# Substitutions in a nanobody against nucleoid-associated protein AQUSIP_14800

Target, the bacterial nucleoid-associated protein AQUSIP_14800: MNKPTNDKIGLNEIMKRAQEMQKKLQDIQKQVAEMEITGQSGGGVVKIVMTGQHYAKKVTLDPNLLKEDKSIIEDLIAAAINDATDKIERSLRDKMGGLAGMKMPDGLGDLPK

Starting nanobody, numbered sequentially: QVQLQESGGGLVQAGGSLRLSCAASGYDVSKRMVGWYRQAPGKEREFVAAIFSGGWTEYADSVKGRFTISRDNAKNTVYLQMNSLKPEDTAVYYCAALGRVGGRYGDYWGQGTQVTVSS

This is the structural model for those sequences.
């Protein structure tokens, strides 16, 4: 038989805070999956749209680029991917920083150690 | 080892002209893309112009008709001729190269040259 303890009220607040954190993490995961970041190179002759999960959605090449040597096209594609990746990583850091700022909105909600 | 060295910046009155040079070593400007970018204080770096191995060029809308990119393959040097300069053109100008050198991919940037256009 389990007996309620003085920790029951504190445990309820800990569980509430844990649930709030889980929801915020789920919201961030949804935001990341839905965001679209465009990387580009060569002044926009290559554009690549990627999701926050680093899936490519669209690649656009200027028709003049198709006349260049294969190695130049490959280099510009890699540069556009890197540009998109850098932008995604910055956006993710901003979202995670926002989560950290929300961990203690009322002063009670830290998990016990 | 890729090195890019910009020169030709300076102070010029509005309506004037400057020619920037980008001397390259370890990088063949005749076979690779070379671009010019600029960054004004408190602003993000922005694209200005590029020349591709096939000789075709791209320009930002803000400089079309005023700026001309060219190259001298014998000197392994890319130029940016800037005419009809405006105070809005004031920035540090960088040349940039993209691609593989020595089997490694990377972005290569010069140290920049200051262009200041007075009204």

All structures and binding effects described here were computed, not measured.

## W56N + G99H

This pair of substitutions, in CDR2 and CDR3, was predicted to impair binding. In the parent, W56 lay against target V45, N64, L65 and E68 and hydrogen-bonded to E68, while G99 only grazed target D75. The mutant could not be placed reliably. Losing the large ring was a plausible cause, although H99 may have contributed.

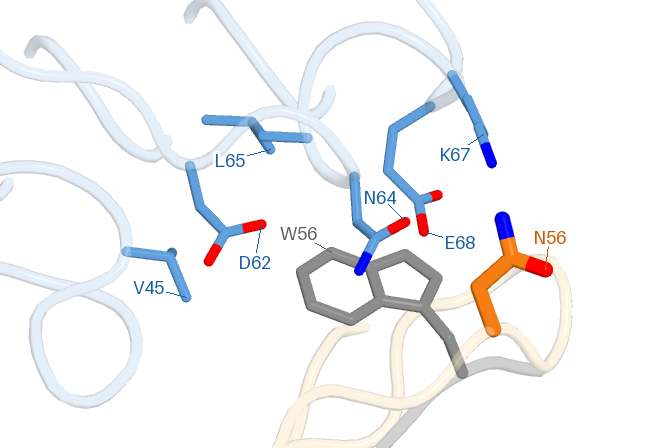
W56N near target V45, N64, L65 and E68, with the old side chain gray, the new one orange and target residues blue. Dashes in these pictures mark polar contacts in a single prediction; the text counts only contacts that most of the models share.

## S53T

S53T in CDR2 left predicted binding about the same. Threonine kept serine's hydrogen bond to target E68, adding packing and a backbone bond there. However, binder G54 lost its own bond to E68, perhaps cancelling the gain.

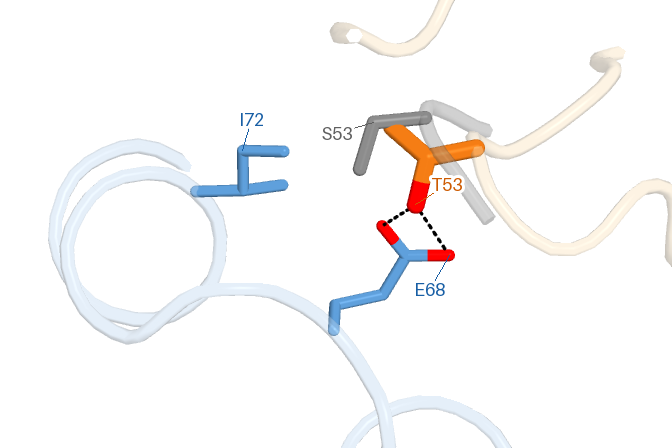
S53T beside target E68 and I72.

## E58H

The calculation favored E58H in CDR2. Glutamate had rested on target V45, close to the negative charge of D62. Histidine kept the V45 contact, packed against target G43 and hydrogen-bonded to its backbone. Relief of charge repulsion and the added bond probably both helped. This mutant became the parent.

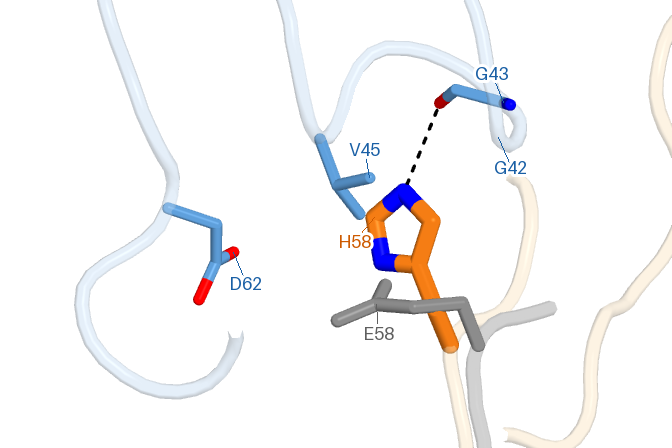
E58H among target G42, G43, V45 and D62.

## W56S

The W56S mutant was predicted to bind worse. Serine still hydrogen-bonded to target E68 but gave up all of tryptophan's packing, suggesting that a polar contact alone could not replace a broad nonpolar surface.

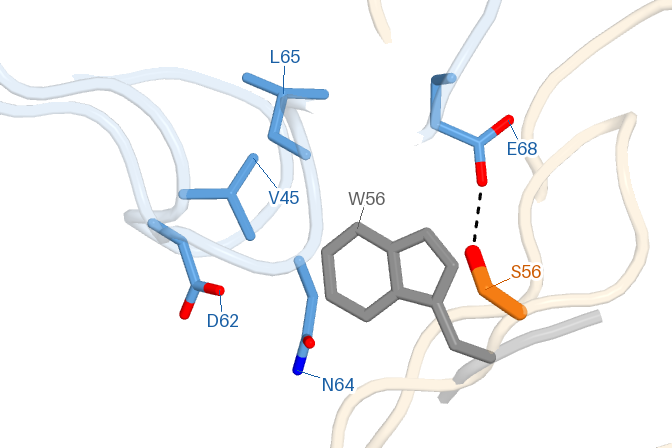
W56S facing target V45, N64, L65 and E68.

## M33D

M33D in CDR1 was predicted to improve binding and was carried forward. Methionine had touched target G42, whereas aspartate met I72 and sat near the like-charged E68. That repulsion made the result hard to explain locally. The benefit may have come through binder F52, which gained packing on target G42 and L76.

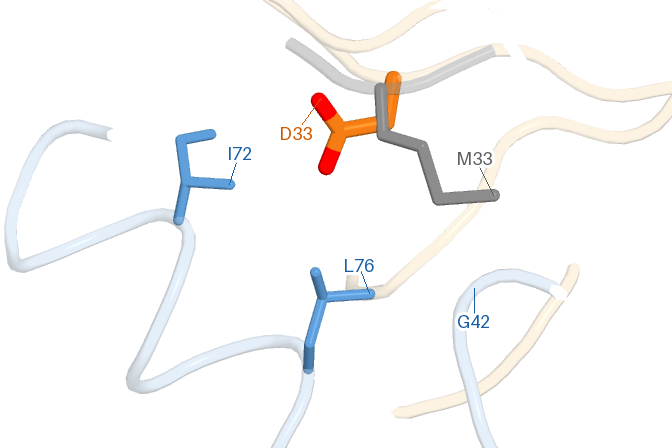
M33D with target G42, I72 and L76.

## W56S, repeated

On the updated parent, W56S was strongly disfavored by the calculation. Tryptophan had by now added target D62 to its contacts, and the serine mutant yielded no trustworthy binding arrangement. The small side chain again seemed unable to anchor CDR2.

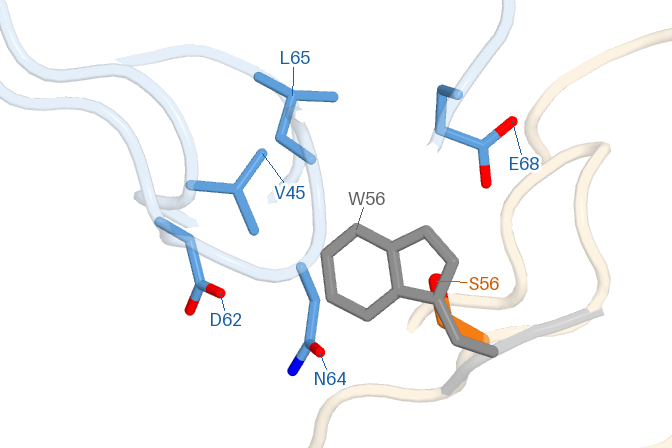
W56S laid onto the parent's pose, near target V45, D62, N64, L65 and E68.

## G54H + W56T

With G54H + W56T, the nanobody was predicted to bind far worse. Glycine had offered a backbone bond to target E68; histidine also bonded to E68 and leaned on it and K67. Threonine, however, retained only target N64 from tryptophan's patch. Given the serine results, W56T was the likelier culprit, though it was not tested alone.

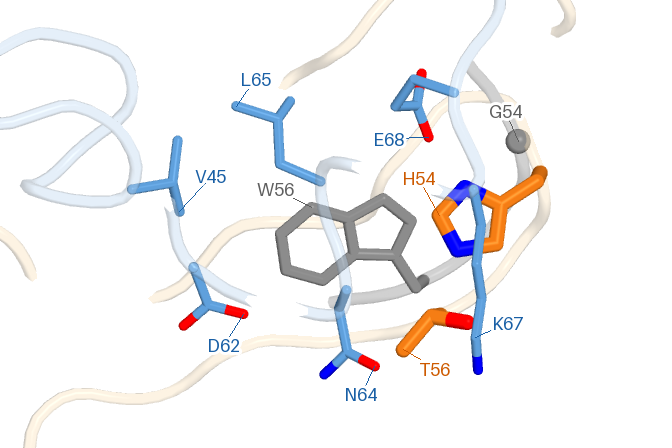
G54H + W56T around target V45, N64, L65, K67 and E68.

## Y105M + D107Y

This CDR3 pair was predicted to bind better, giving a new parent. M105 preserved tyrosine's packing on target D75 and A78 and its backbone bond to N82, and also reached A79. D107 had lacked a stable partner, but Y107 rested on target S41 and hydrogen-bonded to the G42 backbone. A flexible chain may have fitted the helix better while the longer tyrosine reached the loop, but their contributions could not be separated.

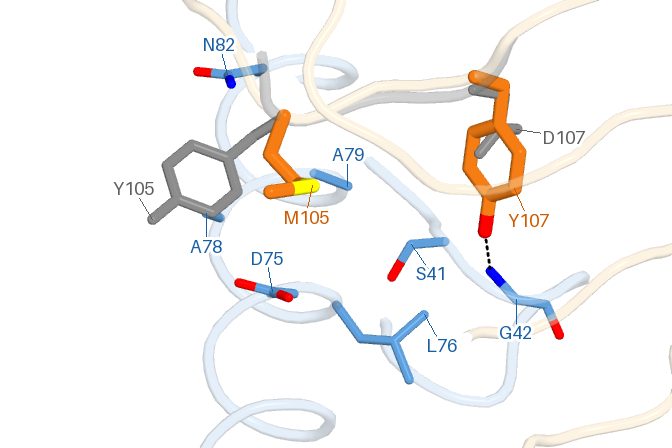
Y105M + D107Y with target S41, G42, D75, A78, A79 and N82.

## G54L

The calculation was indifferent to G54L in CDR2. Leucine kept the backbone bond to target E68 and added packing on K67 and E68. Meanwhile, binder W56 stopped packing on E68, so contacts appeared to be redistributed without net benefit.

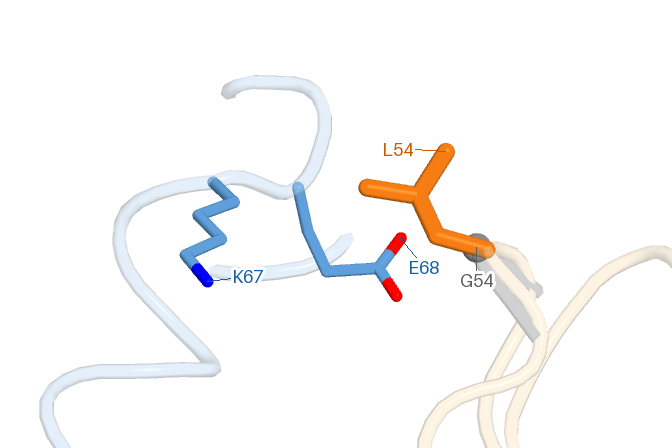
G54L next to target K67 and E68.

## F52V + M105I

F52V + M105I was predicted to impair binding. In CDR2, phenylalanine had covered target G42, V45 and L76, while the shorter valine met only E68. Isoleucine reproduced methionine's contacts, which pointed to the missing aromatic ring as the more probable cause.

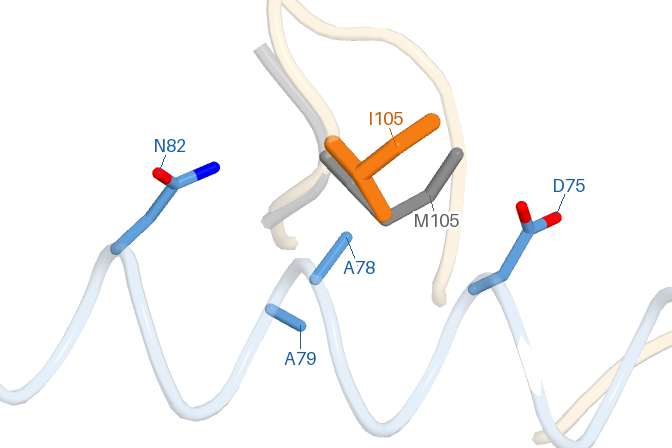
M105I against target D75, A78, A79 and N82.

## F52A + H58Y

The calculation strongly disfavored F52A + H58Y. Alanine abandoned phenylalanine's hydrophobic contacts and scarcely reached target E68. Tyrosine lay on target G42 and V45 but lacked histidine's bond to the G43 backbone. Binder G54 and W56 also lost their bonds to E68, suggesting a wider disturbance of CDR2 by either or both substitutions.

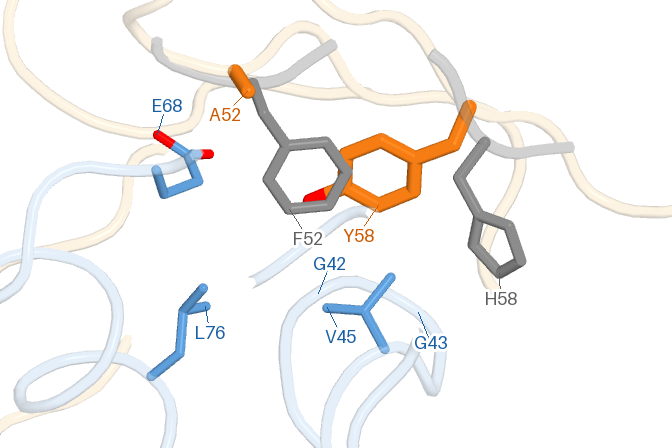
F52A + H58Y among target G42, G43, V45, E68 and L76.

## W56Q + Y107Q

This mutant was predicted to bind much worse. Q56 contacted target K67 and E68 but left V45, N64 and L65, and Q107 lost tyrosine's hold on target S41 and G42. Replacing rings with flexible polar chains may have loosened both sites.

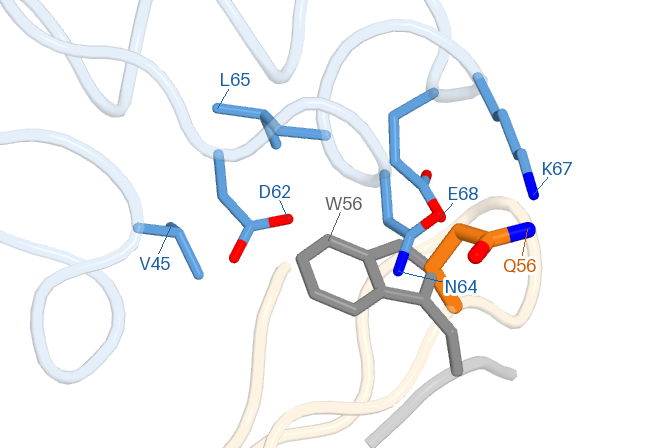
W56Q near target V45, N64, L65, K67 and E68.

## R104Y

Predicted binding was essentially unchanged by R104Y in CDR3. Arginine had only brushed target N82 and D86, and tyrosine made similarly faint contact with N82, as expected of a peripheral position.

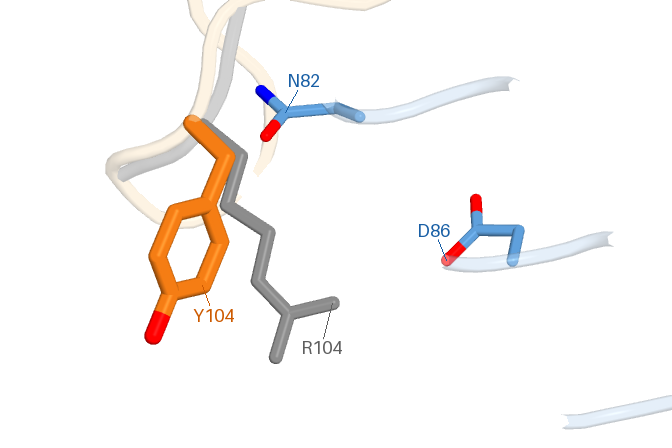
R104Y beside target N82 and D86.

## W56L + R104Q

W56L + R104Q was neither favored nor disfavored by the calculation. Leucine gave up target V45 and L65 but still packed on N64 and E68, bonding to E68 through its backbone. Q104, like arginine, hardly met the target. A sizeable hydrophobic residue thus seemed able to replace tryptophan, at least in this pair, perhaps aided by a new backbone bond from binder G55 to target E68.

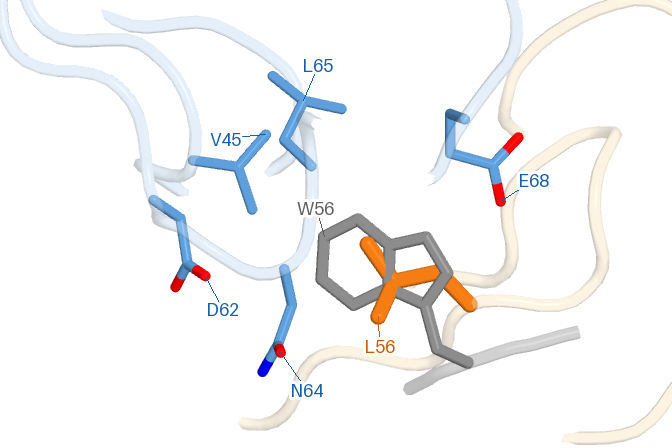
W56L facing target V45, N64, L65 and E68.

## F52R

F52R was predicted to bind worse than the parent. Arginine kept target G42 and V45 and even hydrogen-bonded to the G42 backbone, but exchanged L76 for E68. Binder Y37 and Y107 also lost contacts, with target G43 and S41 respectively. A charged group was probably a poor match for this largely nonpolar spot.

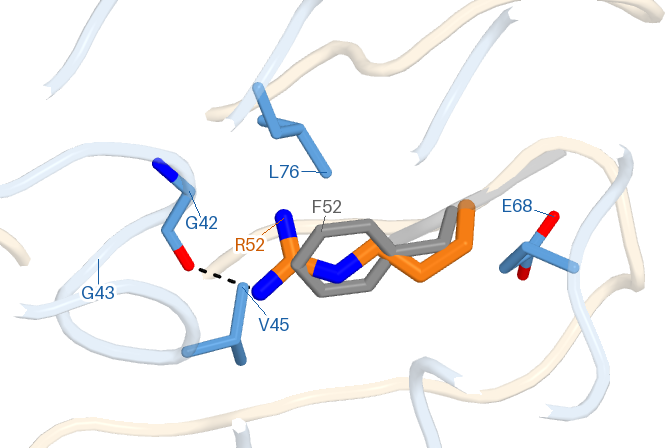
F52R among target G42, G43, V45, E68 and L76.

## R32S + G54A

Together, R32S and G54A made little difference to predicted binding. In CDR1, serine lost arginine's salt bridge to target D75 and only skimmed I72. Alanine kept the backbone bond to target E68 and added contact with K67. Either the salt bridge mattered little or other changes offset its loss.

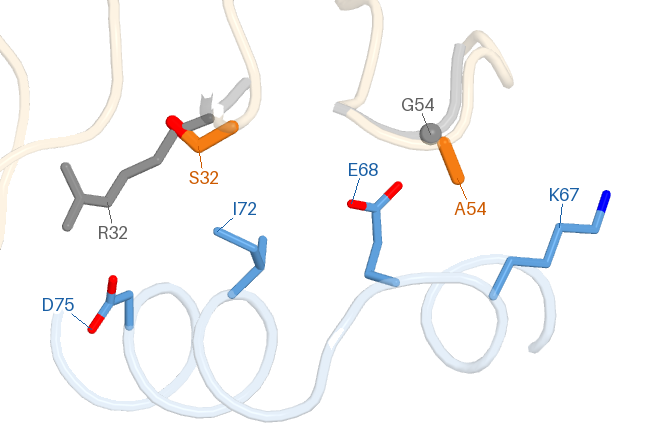
R32S + G54A with target K67, E68, I72 and D75.

## The final design

The best design carried M33D + E58H + Y105M + D107Y. It was predicted to bind far better than the start, with a confidently modelled interface.

Final sequence: QVQLQESGGGLVQAGGSLRLSCAASGYDVSKRDVGWYRQAPGKEREFVAAIFSGGWTHYADSVKGRFTISRDNAKNTVYLQMNSLKPEDTAVYYCAALGRVGGRMGYYWGQGTQVTVSS

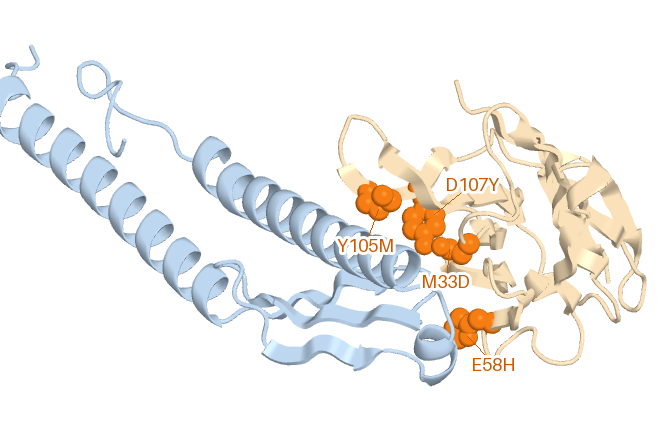
The final complex, with the target pale blue, the binder pale orange and side chains that differ from the start as orange spheres.

## What this target wants from a binder

The predictions favored hydrophobic bulk in CDR2: phenylalanine at 52 over target G42, V45 and L76, and tryptophan, or possibly leucine, at 56 against target N64 and E68. They preferred histidine to glutamate at 58, near target D62, and aspartate to methionine at 33, for less clear reasons.

In CDR3, they favored the pairing of flexible, nonpolar M105 along the target helix with aromatic Y107. The backbone of the target's G42–G43 loop supplied hydrogen-bond partners for binder Y37, H58 and Y107.

Binder positions 32, 53, 54 and 104 accepted some substitutions without predicted gain. The calculations argued against small or polar residues at 56, and against shrinking F52 or giving it a positive charge.